Side-chain replacements in a minibinder against a DUF4259 domain-containing protein

The target was a DUF4259 domain-containing protein from Intrasporangiaceae.

Target sequence: MGAWGTGPFQNDEALDFVAAVEEAGRSGRLGALGRPLEHVVRSGDYLIAPDVTEAVAAAGVVGAVLNPTESAGEPGLPEWAAQVPPERLDNELVELARRALRRALQPHDNEAYELWAEAGADAQWQDDVRRVLGWLGDRDD

Starting binder sequence: SEEIFNRARKLVRQAHMALGGDPAIDPGVVFRQFLREVAASGDPELQALSEAELRRNFDVAWPIHLERRRSILGQ

Co-folded model of the target and the binder:
């Protein structure tokens, strides 16, 4: 699968993931968003690129729901995200998304970082991950 | 396990990059470098695998590695 930018939805993996979340229906969407976030946060091992990419996309959806102004016009942001009421996102999911993005920013044991670094675009990719973290109201607790 | 396989994938990538990263390289050459990376890794779980088990991991990991590079580098 390919990528055409470093943004959270500018790759085939992310678009396939958000389509699968949409297919889970309104009652299944929150669980489907949480699974890749939990995986990245709980893994103590080498993270493969699809897992990191899906976690960044999941956090991107959560962030866009919480901060539609800052995320407005984000390339590839799924339109159905605007249909999710922000009050449906409990604090645990939001905190999980923040933790997943902080893990994605760590270069060690991180295939997504390594591939972007090989392409010379790791700084751009990390800036985009930090931008999504900002949609979540990044706090250094 | 999946975690051990993912660490093997890491070392397959390291082996290829250490040899210059040519996608047309003979995979057998990369496999021998991968064995050297395992030996130097300090990873007791990978080091406990037989050469046959490491070969099976390599055979699955090698095409995945090439595909991931292709997808990011724009081929």
């Amino acid at each position: 699968m390919g990528a055409w930018g470093t943004g959270p939805f500018q790759n085939d993996e992310a678009l396939d993931f958000v389509a699968a979340v949409e297919e889970a229906g309104r009652s299944g969407r929150l669980g489907a968003l949480g699974r890749p976030l939990e995986h990245v946060v709980r893994s103590g091992d080498y993270l493969i690129a699809p897992d990191v990419t899906e976690a960044v996309a999941a956090a991107g959806v959560v962030g866009a729901v919480l901060n539609p102004t800052e995320s407005a016009g984000e390339p590839g942001l799924p339109e159905w995200a605007a249909q999710v009421p922000p009050e449906r996102l409990d604090n645990e999911l939001v905190e999980l998304a923040r933790r997943a993005l902080r893990r994605a920013l760590q270069p060690h044991d991180n295939e997504a970082y390594e591939l972007w670094a090989e392409a010379g675009a790791d700084a751009q990719w990390q800036d985009d991950v930090r931008r999504v973290l900002g949609w979540l109201g990044d706090r250094d607790d | 396990s999946e975690e051990i396989f993912n660490r093997a994938r890491k070392l397959v990538r390291q082996a290829h990059m250490a040899l210059g990263g040519d996608p047309a390289i003979d995979p057998g050459v990369v496999f021998r470098q991968f064995l050297r990376e395992v030996a130097a890794s300090g990873d007791p779980e990978l080091q406990a695998l037989s050469e046959a088990e490491l070969r099976r991991n390599f055979d699955v990991a090698w095409p995945i590695h090439l595909e991931r590079r292709r997808s990011i580098l724009g081929q």

All structures and binding outcomes here came from computed predictions, not from measurements.

1. The first design made the replacement E3R in binder helix 1, where the glutamate lay near the like-charged target residue D45. E3R had no appreciable effect on predicted binding. The arginine formed a salt bridge with D45, but pairing the charges apparently counted for little here, and the starting binder remained the parent sequence.

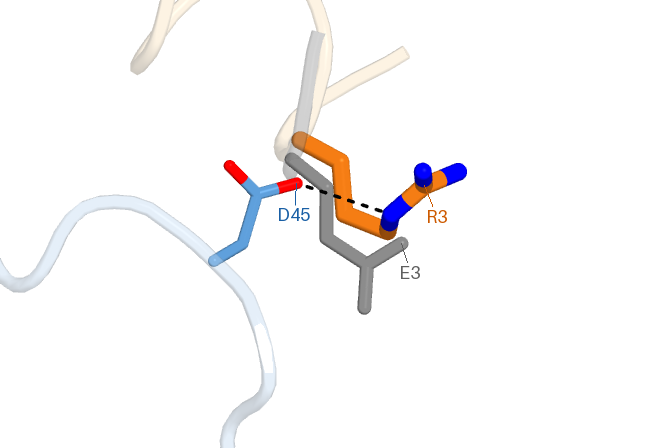
E3R beside target D45, with the old side chain in gray, the new one in orange and target residues in blue. The close-ups each come from a single predicted structure, whose polar contacts are dashed; the text follows the consensus of the predictions, so the two can differ.

2. R68M replaced an arginine in helix 4 that rested against target P50 and L115. Relative to the parent sequence, it made the predicted interaction much stronger. Methionine kept both contacts, and binder R69 now reached L115 too. A flexible, uncharged side chain probably suited this nonpolar patch better than a charge that was costly to bury. This design became the parent sequence.

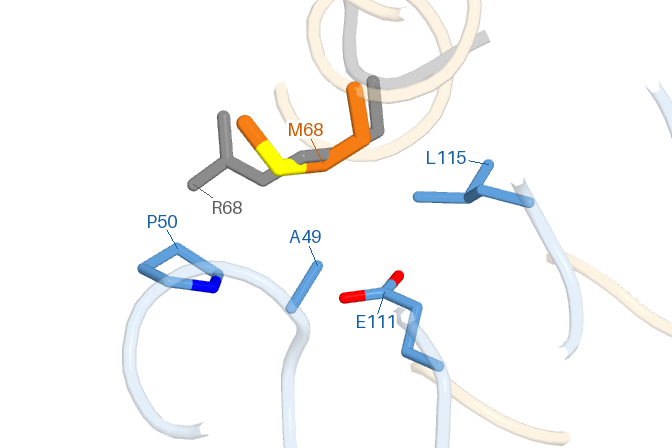
R68M with target A49, P50, E111 and L115.

3. H65Y changed a helix 4 histidine with no steady target contact. According to the prediction, this variant bound much like the parent sequence. The tyrosine only grazed target E111. Elsewhere, binder N6 moved from target I48 to Y46, and binder R13 lost its packing and backbone hydrogen bond with target E114, without net consequence. H65 was kept.

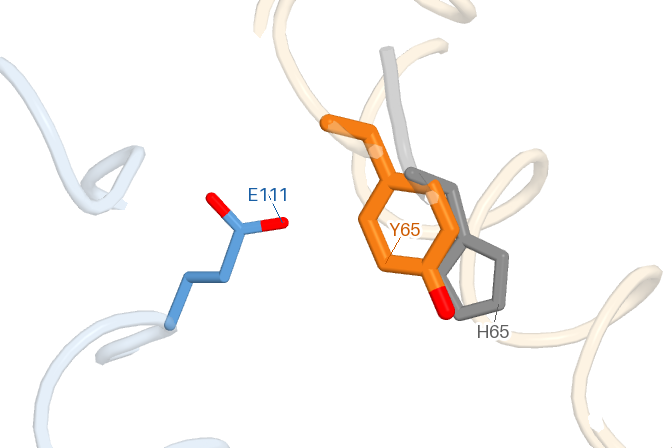
H65Y near target E111.

4. E3L and R9I were combined in helix 1, where E3 lay near target D45 and R9 touched I48 and formed a salt bridge with E111. The pair weakened predicted binding and was dropped. L3 met target S43, while I9 kept only I48, and binder R13 loosened its hold on E114. Leaving E111 without a polar partner at position 9 may have hurt, though neither replacement was tested alone.

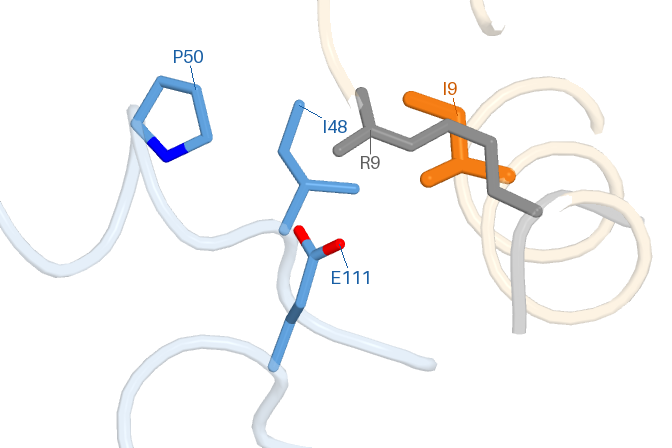
R9I with target I48, P50 and E111.

5. I72V shortened a helix 4 residue lying against target L115 and W116, and Q75L changed the binder's last residue, which had no steady contact. Together they left the modelled interaction about as strong as the parent sequence's. Valine preserved both contacts, and the leucine reached target W4, G5 and W116. The extra nonpolar contact may have been unimportant or may have offset the smaller valine. Neither replacement was kept.

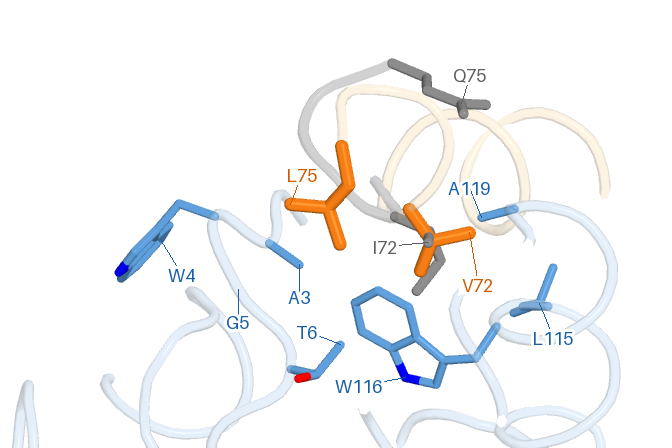
I72V and Q75L with target residues including W4, G5, L115 and W116.

6. D59E lengthened an acidic residue in helix 4 that made no lasting contact with the target. The variant was predicted to bind about as well as the parent sequence. The glutamate carried the same charge and also stayed clear of the target, which likely explained the result. D59 remained.

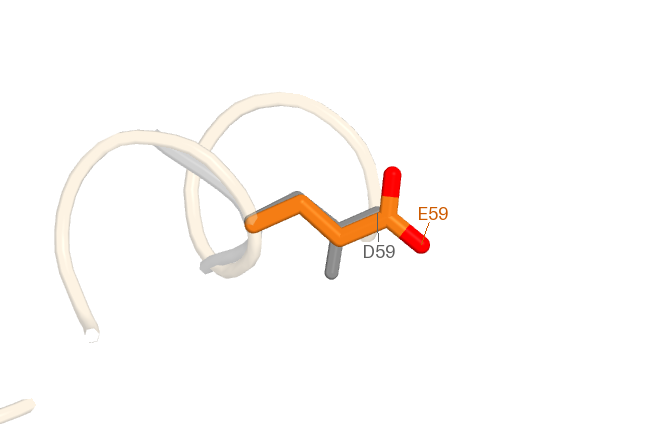
D59E, with no target residue close enough to be drawn.

7. N6M in helix 1 was paired with L73A in helix 4; the old residues touched target I48 and A119, respectively. These replacements greatly weakened predicted binding and were set aside. Methionine still met I48, but alanine no longer reached the target. Losing the leucine's nonpolar contact was a plausible cause, although the methionine could also have contributed.

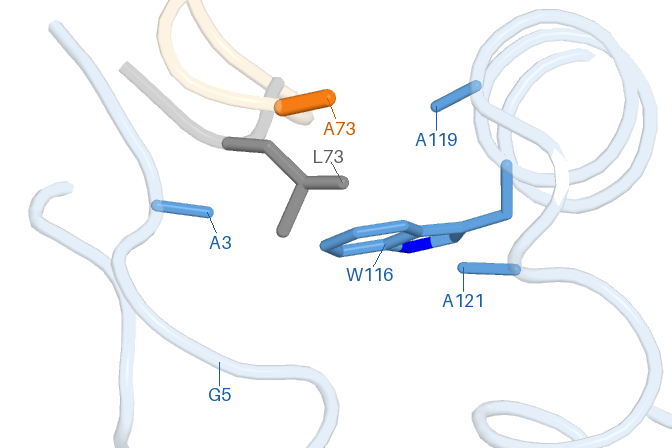
L73A with target residues including W116, A119 and A121.

8. K10W and R13V removed two positive charges from helix 1. K10 had lain against target Y46 and paired with D109, while R13 formed salt bridges with E114 and E118 and a hydrogen bond to the E114 backbone. The predicted interaction became far weaker than the parent sequence's. No reliable binding pose emerged, so new contacts could not be read. This acidic surface probably needed at least one of the two charges, and both were retained.

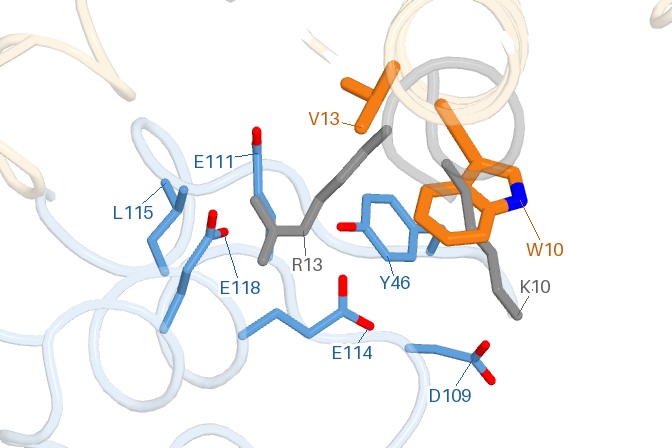
K10W and R13V with target residues including Y46, D109, E114 and E118.

9. R13Y changed only the helix 1 arginine that paired with target E114 and E118. According to the prediction, the variant bound far worse than the parent sequence, and it was discarded. Tyrosine hydrogen-bonded to E118 and the E114 backbone and leaned on L115, but both salt bridges were gone. Neutral hydrogen bonds seemed a poor substitute for a positive charge among these glutamates.

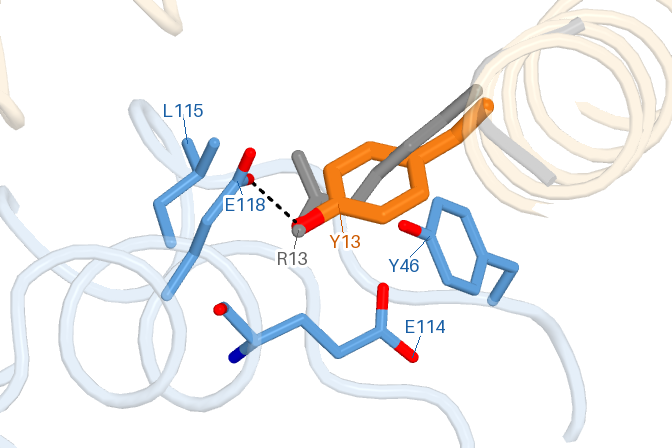
R13Y with target Y46, E114, L115 and E118.

10. E3M changed the helix 1 glutamate near target D45, and L73Y changed the helix 4 leucine on A119. The combination sharply weakened predicted binding and was not carried forward. M3 touched D45, Y73 touched E118 and A119, and binder R69 lost contact with L115. The bulky tyrosine may have fitted poorly, but the contacts did not clearly explain so large a drop.

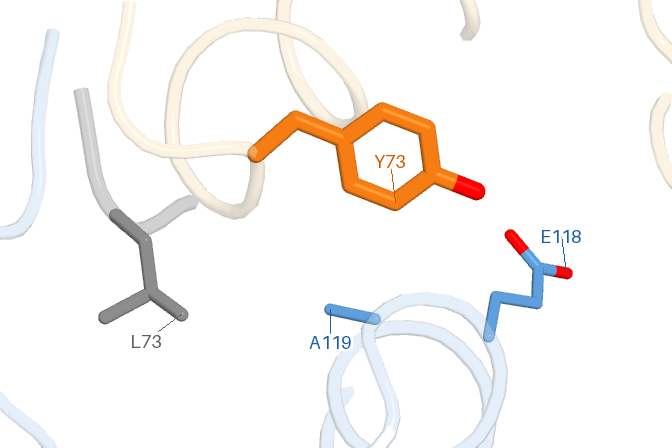
L73Y with target E118 and A119, the old binder laid onto the new pose.

11. R13N put a short, neutral amide in place of the helix 1 arginine that reached target E114 and E118. Relative to the parent sequence, it made the computed interaction weaker. Asparagine hydrogen-bonded to target Y46 and E111 instead, giving up both salt bridges. As with tyrosine, the missing charge was the likely problem, and R13 stayed.

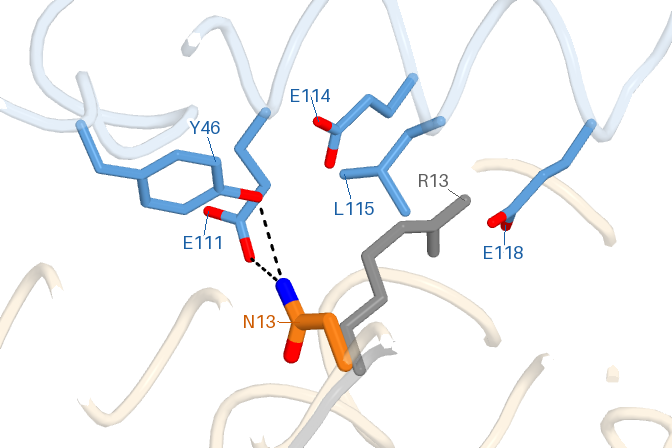
R13N with target Y46, E111, E114, L115 and E118.

12. R9Y replaced the helix 1 arginine that met target I48 and E111, and R55E reversed a helix 4 charge with no steady target contact. This variant was predicted to bind far better than the parent sequence and took its place. Y9 nestled against Y46, I48 and E111 and hydrogen-bonded to E111. Binder E2 gained a hydrogen bond to target H39, and binder N6 and R13 each gained one to Y46. R13 lost its E118 salt bridge but kept the one with E114.

Tyrosine plausibly helped by covering nonpolar surface while still giving E111 a polar partner, which isoleucine could not do. E55 made no steady contact, but its share of the gain was never isolated.

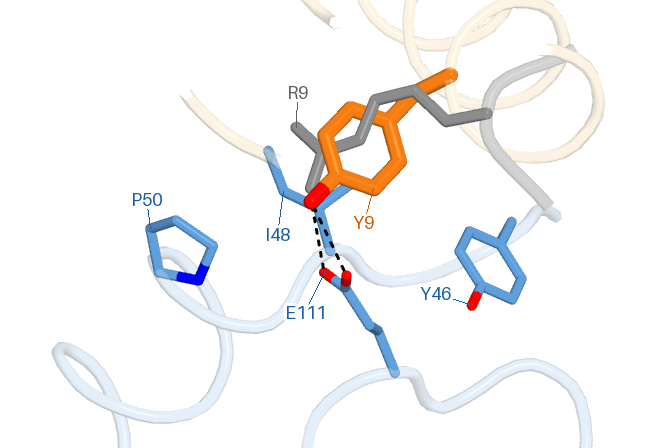
R9Y with target Y46, I48, P50 and E111.

13. R7Y changed a helix 1 arginine paired with target D45, and I72W enlarged the helix 4 residue on L115 and W116. Together they greatly weakened predicted binding and were dropped. Y7 touched D45 without a salt bridge, W72 additionally reached target M1 and A49, and the hydrogen bonds from binder E2 and R13 to H39 and Y46 disappeared. The lost charge pair, crowding by tryptophan, or both could have been responsible.

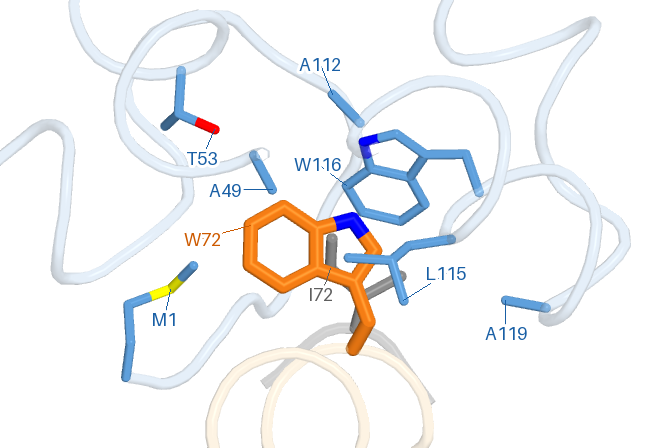
I72W with target residues including M1, A49, L115 and W116.

14. E3K and K10I both lay in helix 1, where E3 sat near target D45 and K10 met Y46 and D109. Relative to the parent sequence, they made the predicted interaction much weaker, and neither was kept. K3 touched D45. I10 stayed on Y46 but could not pair with D109, and binder Y9 lost its Y46 contact. Since a positive charge at position 3 had been tolerated earlier, K10I was the likelier cause.

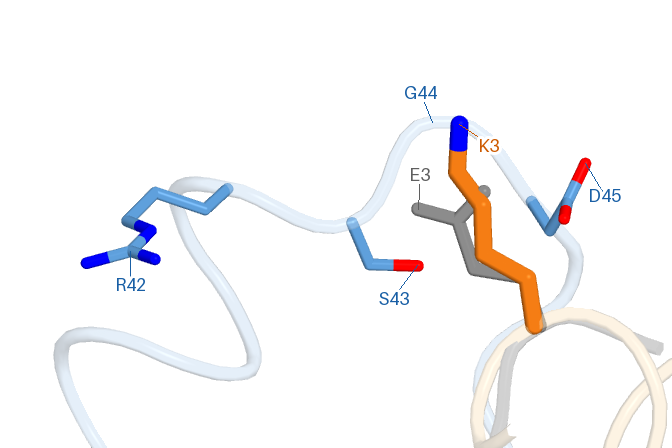
E3K with target R42, S43, G44 and D45.

15. E3S placed a small hydroxyl side chain at the helix 1 position whose negative charge lay near target D45. According to the prediction, the variant bound no differently from the parent sequence. Serine hydrogen-bonded to D45, yet relieving the apparent repulsion again seemed to matter little. E3 was retained.

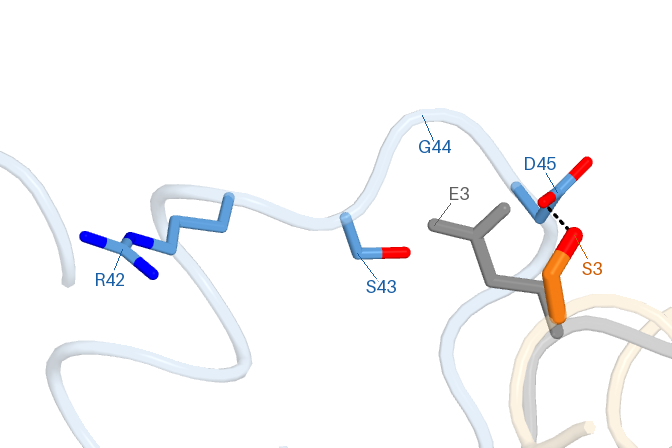
E3S with target R42, S43, G44 and D45.

16. N6V replaced a helix 1 asparagine that hydrogen-bonded to the backbone of target Y46. It had essentially no effect on predicted binding and was not adopted. Valine settled against target D45, Y46 and I48, while binder E2 lost its bond to H39 and E3 moved away from D45. The new packing may have roughly balanced the lost hydrogen bonds.

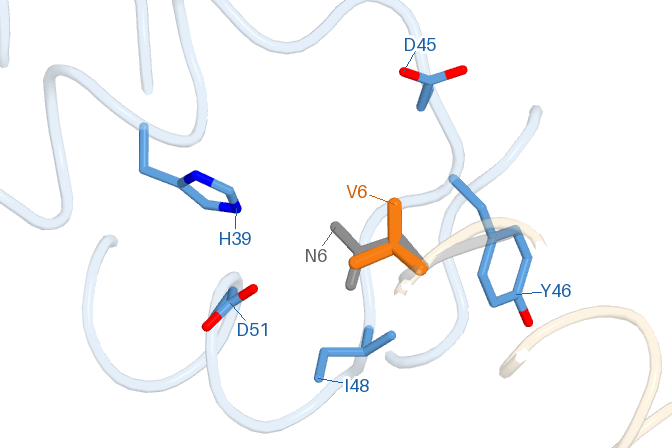
N6V with target H39, D45, Y46, I48 and D51.

The best design overall was design 12, carrying R68M, R9Y and R55E. It had a confidently modelled interface and was predicted to bind far better than the starting binder.

Final binder sequence: SEEIFNRAYKLVRQAHMALGGDPAIDPGVVFRQFLREVAASGDPELQALSEAELERNFDVAWPIHLEMRRSILGQ

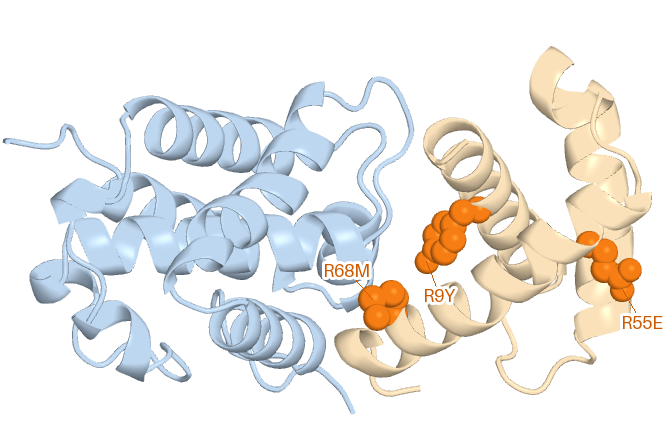
The final complex, with the target in pale blue, the binder in pale orange and the side chains that differ from the start as orange spheres.

On binder helix 1, the predictions favored positive charges facing the target's acidic residues. The evidence was clearest for R13, paired with E114, while K10 with D109 and R7 with D45 were changed only alongside other replacements. The best design also had a tyrosine at position 9, covering target Y46 and I48 and hydrogen-bonding to E111.

On helix 4, the predictions favored medium-sized nonpolar side chains: methionine at 68 against target A49 and P50, isoleucine or possibly valine at 72 against L115 and W116, and leucine at 73 against A119. They argued against neutralizing R13 or leaving arginine at 68 and, less certainly, against removing the charges at 7 and 10, placing large aromatics at 72 or 73, or trimming 73 to alanine. Single replacements at positions 3, 6, 59 and 65 brought no predicted gain, even when they added attractive contacts.